Nanobody substitutions against a Chromatiaceae BAG domain-containing protein

The target is a BAG domain-containing protein from Chromatiaceae, or possibly one domain of it: MSMPAIQEQFPTTQVHSIESSPSTHDGSDHEQGWGLQRQQIAQHLLRDVETQRLPEALAIRKQVFSGEPITTAESDILAQMVKTVDQAAALMDDEQDLGNVRRGVAKLRDEILARASLN

The starting binder is a nanobody: QVQLVESGGGLVQAGGSLRLSCVVSGSVSYNFISGWYRQAPGKQRELVAAIINDSNPYYVDSVKGRFTISKDNAKKTVYLQMNSLKPEDTADYFCNLIQLGGPGADVWGQGTQVTVSS

The two are predicted to dock like this:
């Protein structure tokens, strides 16, 4: 089982310039400032993943790969990481470059849970 | 159908406090983001605070440390506690639910007026 460097999945998450390309959907009459506010929330969520959720998930991974079982609280932390990225992606246009981040956090969660089931 | 009803606005002196409530009726998915917005006369509506998960609130800089967003899932209510109010906080305050996933439109309430006098 490959243990790819998770940093390769998120090498430039914080360099994503979300504010430079606000998007509008389906021709609705939303004001330009409304789309910018969605991007502000999404940017906050992505920074939270980078600075809080991902480090927590990596700490859990270290424990699990050393042979420790996963707790319910730790499983919830992994679920919240994935949910946070999905929420950020839903606030942005489908053409935003978040697919790699979404796949990366989901893969990380799945690797940890798969290893935990063997412990 | 989802409906939002705001309450709790009013006239308050500078330095005072108000608590806004937004009651959500109808079927609500766990994939909503709740937010409070405000619009002062002649200005565009601006985000004030959003709550994504119970432990992940977002605030604009002008209200950090003074305003607290929270929710009570059992009561289907989103709150905005506003402390240390300033005249520049005077605005119509709107509750909003952002629907995640799919092409659904966001849901807005009718607003509640907050007036802060000096």
């Amino acid at each position: 089982m490959s243990m790819p460097a998770i940093q390769e999945q998120f090498p430039t998450t914080q360099v994503h310039s979300i504010e430079s390309s606000p998007s509008t959907h389906d021709g609705s009459d939303h004001e330009q400032g409304w789309g910018l506010q969605r991007q502000q929330i999404a940017q906050h969520l992505l920074r939270d993943v980078e600075t809080q959720r991902l480090p927590e998930a990596l700490a859990i991974r270290k424990q699990v790969f050393s042979g420790e079982p996963i707790t319910t609280a730790e499983s919830d932390i992994l679920a919240q990481m994935v949910k946070t990225v999905d929420q950020a992606a839903a606030l942005m246009d489908d053409e935003q470059d978040l697919g790699n981040v979404r796949r990366g956090v989901a893969k990380l969660r799945d690797e940890i849970l798969a290893r935990a089931s063997l412990n | 159908q989802v409906q939002l009803v705001e309450s709790g606005g009013g006239l308050v002196q500078a330095g005072g406090s108000l608590r806004l409530s937004c009651v959500v009726s109808g079927s609500v998915s766990y994939n909503f983001i709740s937010g409070w917005y405000r619009q002062a006369p002649g200005k565009q509506r601006e985000l004030v605070a959003a709550i994504i998960n119970d432990s992940n609130p977002y605030y604009v800089d002008s209200v950090k440390g003074r305003f607290t967003i929270s929710k009570d899932n059992a009561k289907k209510t989103v709150y905005l506690q506003m402390n240390s109010l300033k005249p520049e906080d005077t605005a119509d305050y709107f509750c909003n639910l952002i629907q995640l996933g799919g092409p659904g439109a966001d849901v807005w309430g009718q607003g509640t007026q907050v007036t802060v006098s000096s």

The site is helical. Initially, the binder's framework meets target Trp34, Gln37 and Ile41, its CDR2 loop lies around target His44, and CDR1 and CDR3 reach target Leu91. Numbering is sequential along each chain, not an antibody scheme. All structures and binding effects here are computed, not measured.

Problem: Binder Ile33 rests against target Leu91. What does I33Y do?

Solution: Predicted affinity falls, and the mutant has no reliable pose. The aromatic ring may be too bulky here.

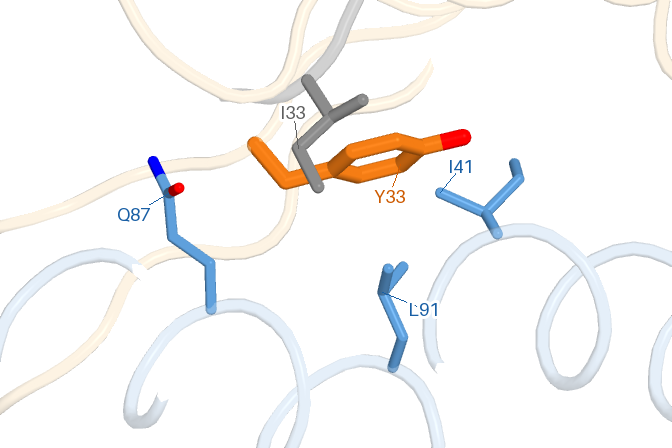
I33Y near target Ile41, Gln87 and Leu91, with the old side chain gray, the new one orange and target residues blue. In every panel, a dashed line is a polar contact in that particular model; the discussion ignores those that don't recur across predictions.

Problem: Binder Pro57 grazes target His44, while Ala105 has no lasting contact. How does P57T/A105T fare?

Solution: The modelled interface improves, making this the current lead. Thr57 forms a backbone hydrogen bond to target His44. Replacing proline frees a backbone amide, a plausible cause, although neither substitution is tested alone.

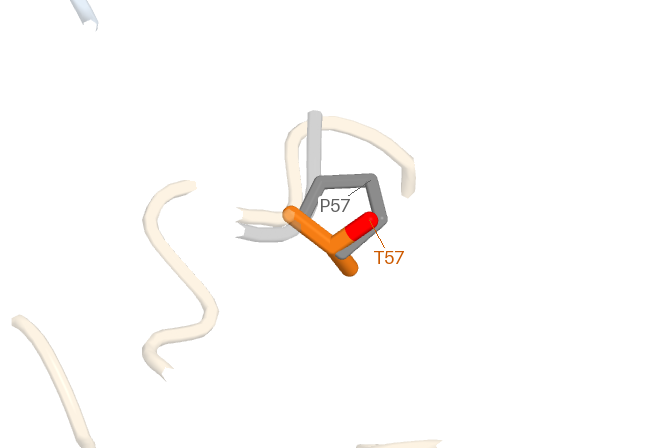
P57T, with no target residue near enough to draw.

Problem: Binder Tyr58 lies against target His44, Thr105 has no steady partner, and Asp106 touches target Trp34 and salt-bridges Arg38. What follows from Y58K/T105V/D106S?

Solution: A large predicted loss follows, with no dependable pose. Removing both an aromatic contact and a charge pair may be responsible.

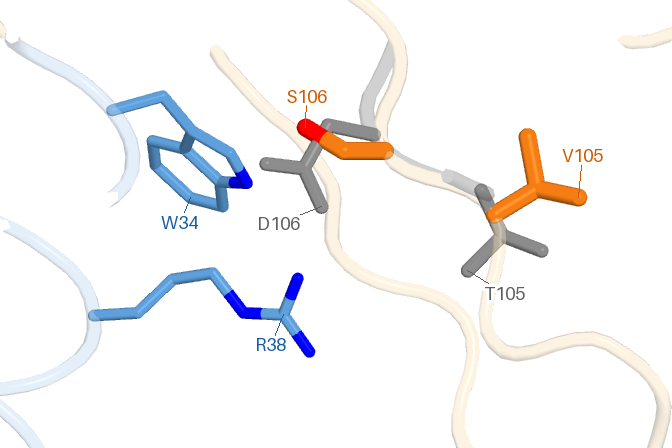
D106S and T105V with target Trp34 and Arg38.

Problem: Binder Ile33 contacts target Leu91, Asn53 skims target Gln80, and Asp106 meets target Trp34 and Arg38. What about I33L/N53D/D106E?

Solution: Predicted affinity falls sharply. The binder cannot be placed confidently, so contacts cannot reveal which of these modest chemical changes matters.

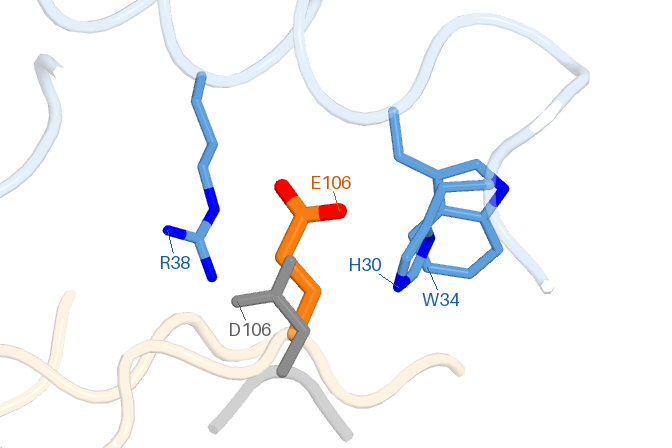
D106E with target His30, Trp34 and Arg38.

Problem: Binder Ile33 and Leu100 share target Leu91, and Leu100 also touches target Gln87 and Ala90. What does I33L/L100T bring?

Solution: The modelled interface deteriorates greatly, leaving no trustworthy pose. Smaller, polar threonine may cover this nonpolar patch poorly, though Leu33 could also contribute.

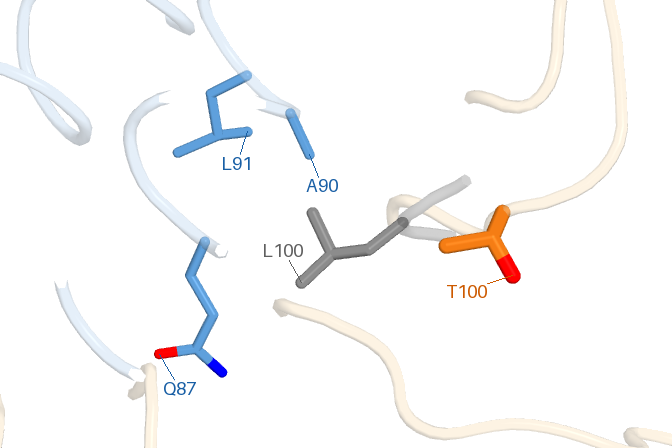
L100T, laid onto the earlier design's pose, with target Gln87, Ala90 and Leu91.

Problem: Binder Asn53 brushes target Gln80, and Asp106 engages target Trp34 and Arg38. How does N53Q/D106Q compare?

Solution: The predicted loss is large, and the placement uncertain. Neutral glutamine cannot salt-bridge target Arg38, which may be part of the reason.

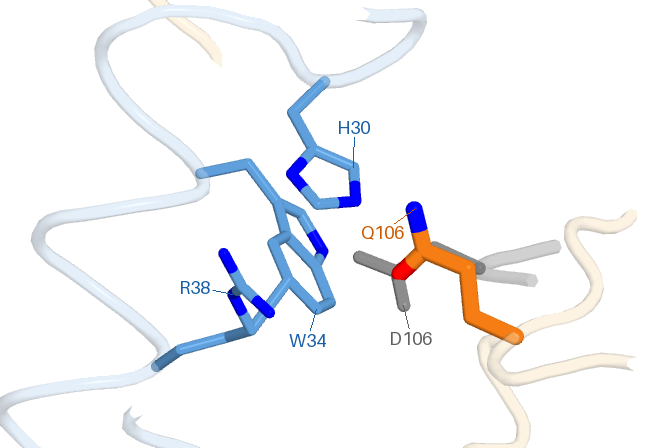
D106Q with target His30, Trp34 and Arg38.

Problem: Binder Asn53 and Gly104 only graze target Gln80 and Arg38, respectively, while Asp106 contacts target Trp34 and Arg38. What happens with N53D/G104V/D106E?

Solution: Predicted affinity rises greatly, and this becomes the current lead. Val104 settles against target Ala90, Glu106 lies along and salt-bridges target Arg38, and Asp53 still grazes target Gln80. Binder Asn31 gains a hydrogen bond to target Gln87, although some packing elsewhere disappears. N53D/D106E accompanies a large loss in the earlier mutant with I33L, so adding Val104, keeping Ile33, or both probably make the difference.

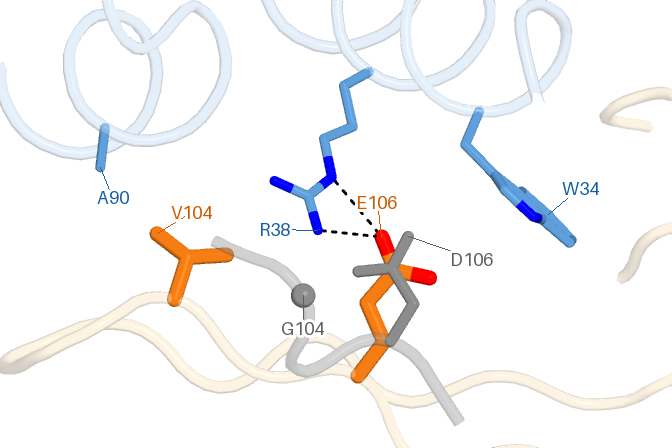
D106E and G104V with target Trp34, Arg38 and Ala90.

Problem: Binder Asp53 skims target Gln80, and Thr57 bonds through its backbone to target His44. What does D53G/T57V change?

Solution: Predicted affinity holds about level, and the current lead stays. Gly53 has no steady contact, while Val57 keeps the backbone bond, which apparently needs no threonine hydroxyl.

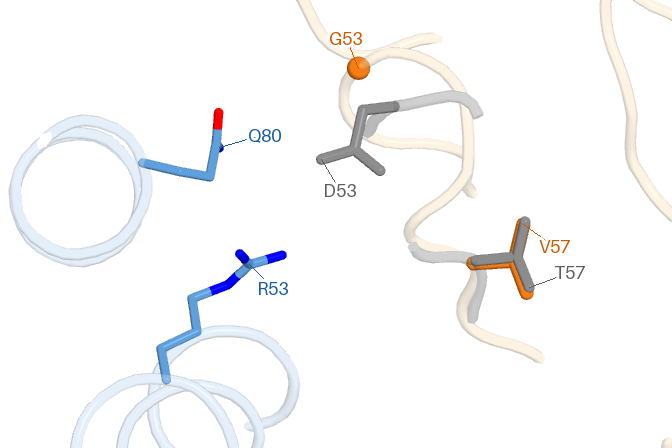
D53G and T57V with target Arg53 and Gln80.

Problem: Binder Asn56 hydrogen-bonds to target His44 and Asp48, beside Thr57's backbone bond to that histidine. How does N56D/T57Y fare?

Solution: The modelled interface deteriorates severely. Asp56 keeps the histidine bond and salt-bridges target Arg53, but sits near negatively charged target Asp48. Tyr57 loses the backbone bond, and binder Ala50 leaves target Ile41. Repulsion and lost contacts probably outweigh the new bridge.

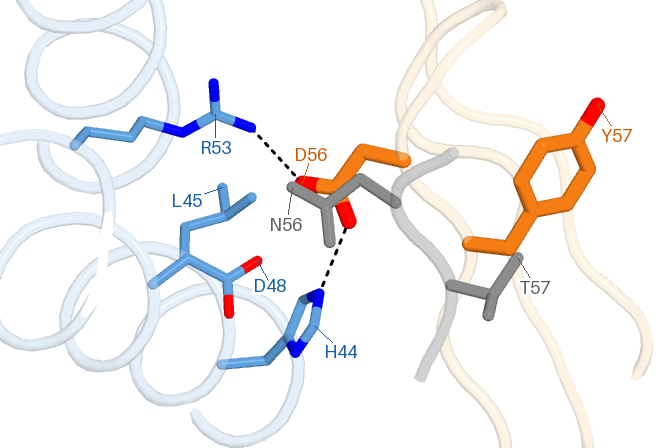
N56D and T57Y with target His44, Leu45, Asp48 and Arg53.

Problem: Binder Ile52 touches target Leu45, Asn56 bonds to target His44 and Asp48, and Tyr58 rests on that histidine. What about I52P/N56S/Y58L?

Solution: Predicted affinity falls. Pro52 retains its contact and Leu58 meets target Ile41 and His44, but Ser56 bonds only to the histidine, and binder Glu106 loses packing against target Arg38. Serine may be too short to reach target Asp48.

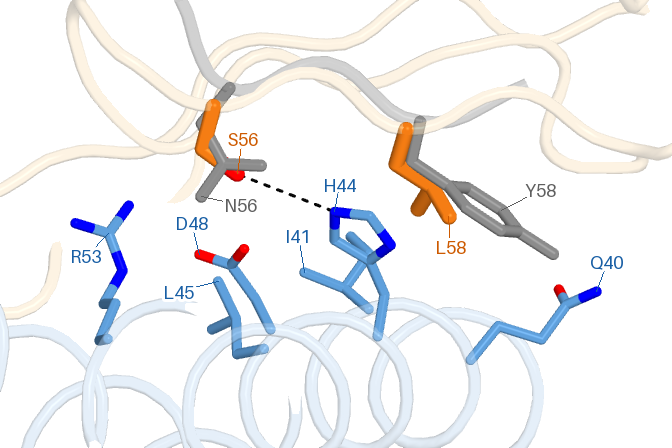
N56S and Y58L with target Gln40, Ile41, His44, Leu45, Asp48 and Arg53.

Problem: Binder Asn56, Thr57 and Tyr58 all engage target His44, with Asn56 also reaching target Asp48. What does N56H/T57N/Y58Q do?

Solution: It brings a large predicted loss and no reliable pose. Disturbing hydrogen bonds and aromatic packing together is a plausible cause.

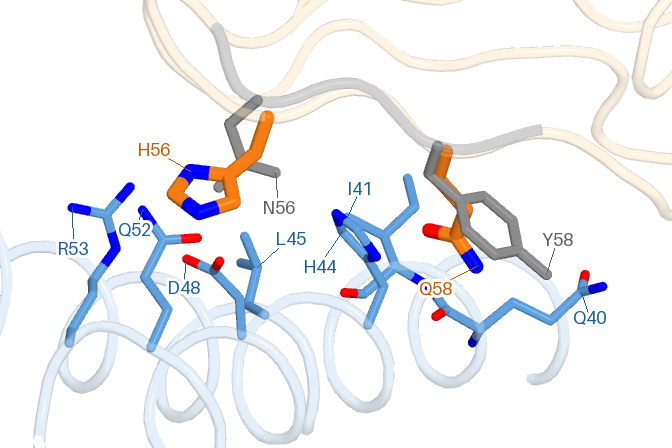
N56H and Y58Q, laid onto the earlier design's pose, with target residues including Gln40, His44 and Asp48.

Problem: Binder Ala50, Tyr58 and Glu106 contact target Ile41, His44 and Arg38, respectively. What comes of A50G/Y58S/E106D?

Solution: Predicted affinity falls steeply, and no convincing placement emerges. Every substitution shortens a side chain, possibly leaving gaps.

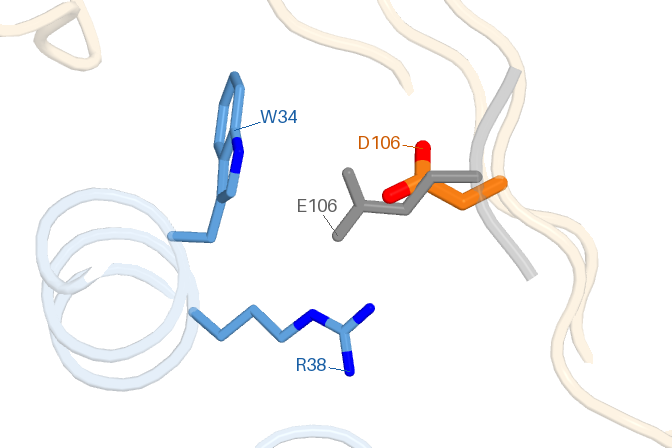
E106D, laid onto the earlier design's pose, with target Trp34 and Arg38.

Problem: Binder Glu106 lies along target Arg38 and pairs with its charge. How does E106M compare?

Solution: The prediction is essentially unchanged, so Glu106 stays. Methionine rests on target Trp34 instead, suggesting that nonpolar packing can compensate for the salt bridge.

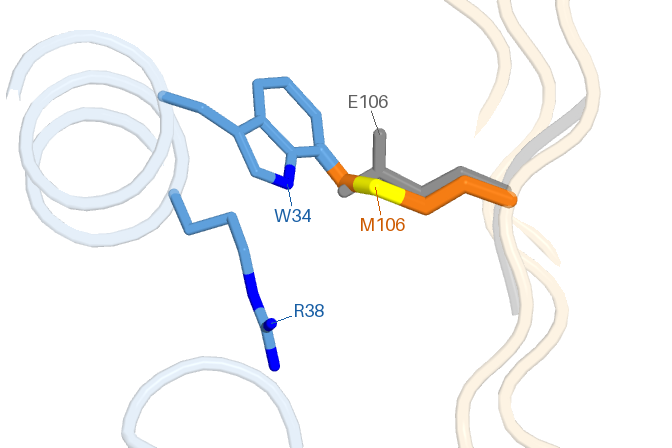
E106M with target Trp34 and Arg38.

Problem: Binder Asp53 brushes target Gln80, while Tyr58 and Ile98 press against target His44 and Leu91, respectively. What follows from D53N/Y58L/I98L?

Solution: The modelled interface deteriorates. Leu58 contacts target Ile41 and His44, but Asn53 and Leu98 make only glancing contacts. Binder Leu100 gains target Leu91, while binder Leu47 loses target Gln37 and Ile41. The rearranged packing may fit less snugly.

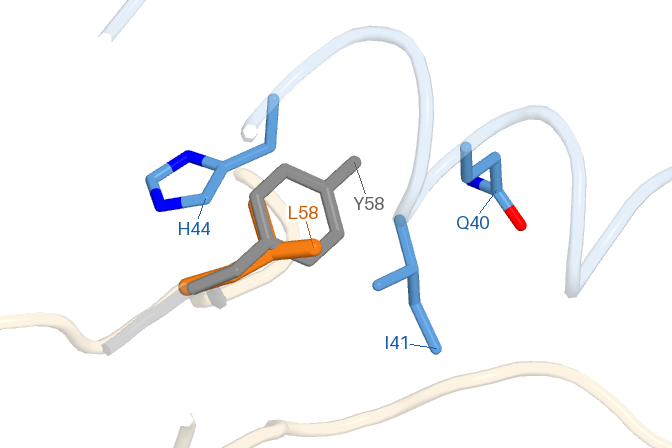
Y58L with target Gln40, Ile41 and His44.

Problem: Binder Ile52 sits against target Leu45. What does I52T bring?

Solution: A predicted gain makes this the current lead. Thr52 only skims target Leu45 and Gln87, and binder Glu106 loses packing but keeps its salt bridge. Meanwhile, target Lys83 gains a backbone hydrogen bond from binder Tyr30 and packing from binder Asn31. The smaller side chain may let CDR1 settle closer.

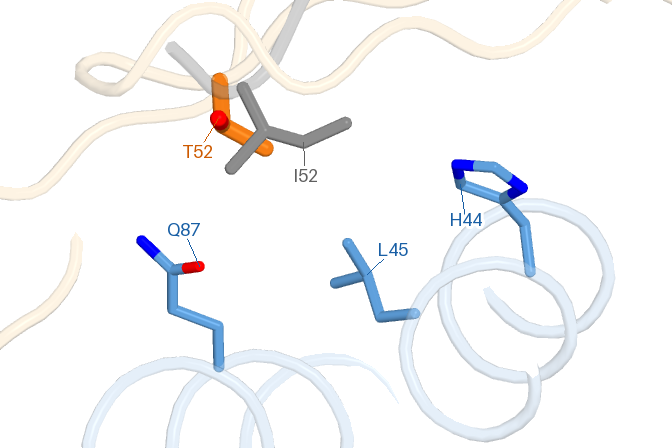
I52T with target His44, Leu45 and Gln87.

Problem: Binder Asn31 touches target Lys83 and hydrogen-bonds to Gln87, while Glu106 salt-bridges target Arg38. How does N31D/E106S fare?

Solution: Predicted affinity falls. Asp31 preserves both contacts, whereas Ser106 merely grazes target Trp34, pointing to the missing salt bridge as the likely cost.

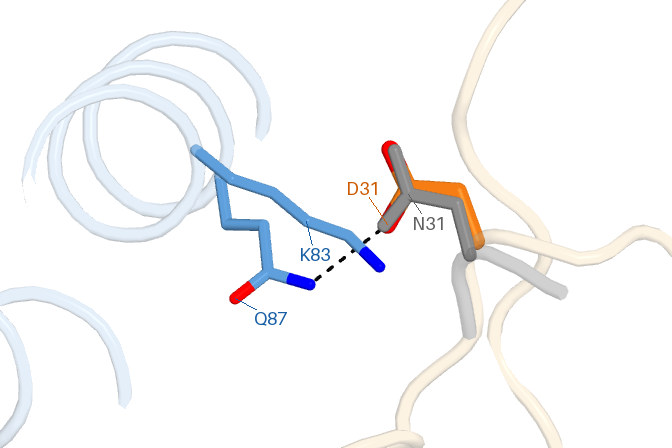
N31D with target Lys83 and Gln87.

Problem: Binder Asn31 meets target Lys83 and Gln87, Ile33 spans target Ile41 and Leu91, and Thr57 bonds to target His44. What about N31L/I33L/T57Q?

Solution: A large predicted loss results. All three keep their partners, but Leu31 lacks the hydrogen bond to target Gln87. Despite new packing elsewhere, binder Tyr37 and Arg45 lose target Gln37, and binder Ile98 loses target Leu91. The altered CDR1 may shift the whole binder.

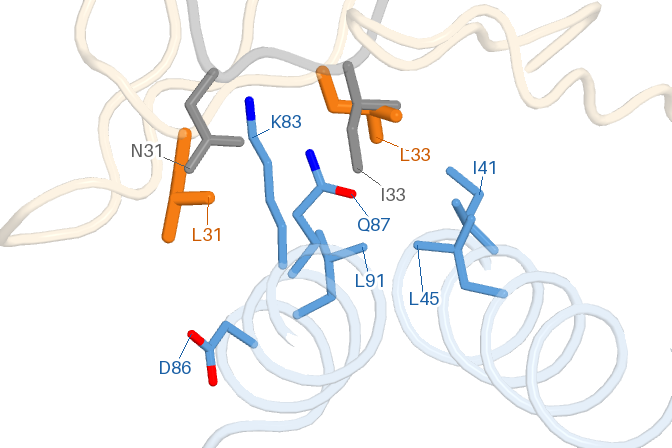
N31L and I33L with target residues including Ile41, Lys83, Gln87 and Leu91.

Problem: Binder Asp54 touches target Gln80 and salt-bridges Lys83. What does D54T do?

Solution: Predicted affinity scarcely moves, and Asp54 stays. Thr54 only brushes target Lys83, so this bridge seems to add little, perhaps because water competes for both charges.

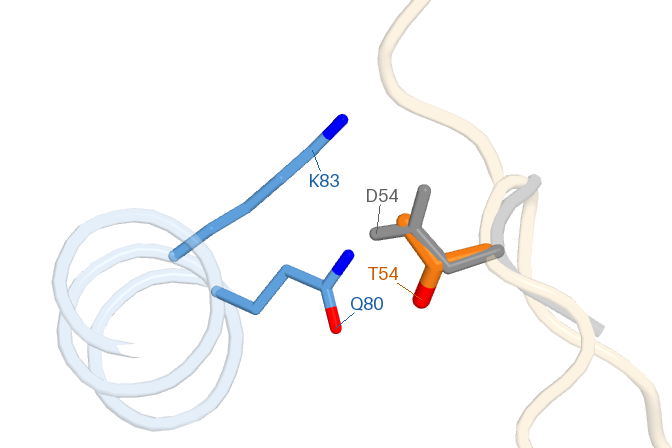
D54T with target Gln80 and Lys83.

Problem: Binder Glu106 pairs with target Arg38. What happens with E106S alone?

Solution: The modelled interface deteriorates. Binder Ser106 and Asn96 contact target Trp34, but the bridge is gone. Unlike methionine, serine probably offers too little surface to compensate.

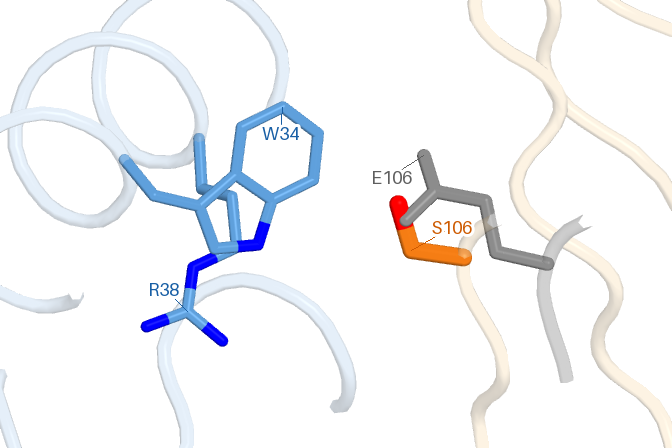
E106S with target Trp34 and Arg38.

The best design overall carries I52T/N53D/P57T/G104V/A105T/D106E, with a confidently modelled interface and a large predicted gain over the start: QVQLVESGGGLVQAGGSLRLSCVVSGSVSYNFISGWYRQAPGKQRELVAAITDDSNTYYVDSVKGRFTISKDNAKKTVYLQMNSLKPEDTADYFCNLIQLGGPVTEVWGQGTQVTVSS

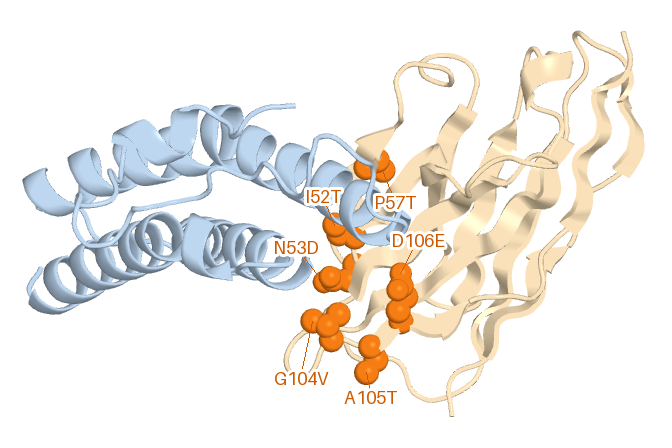
The final complex, target pale blue and binder pale orange, with side chains that differ from the start as orange spheres.

The predictions favor a binder that covers target Ile41, Ala90 and Leu91 with nonpolar side chains, here Ile33, Leu47, Ala50, Ile98 and Val104, while framework Tyr37 and Trp108 meet target Trp34. Around target His44 and Asp48, they favor neutral, hydrogen-bonding Asn56, an available backbone at position 57 and aromatic Tyr58, though this evidence comes from combined substitutions.

Threonine is preferred to isoleucine at binder position 52, and position 106 suits either glutamate for target Arg38 or methionine for target Trp34. Polar binder Asn31 and Asp53 both engage target Lys83 and Gln87 in the final model, whereas the charge on binder Asp54 appears dispensable. The predictions argue against tyrosine at binder position 33 and serine at 106 and, less directly, against leucine at 33, replacing Tyr58, or placing a negative charge beside target Asp48.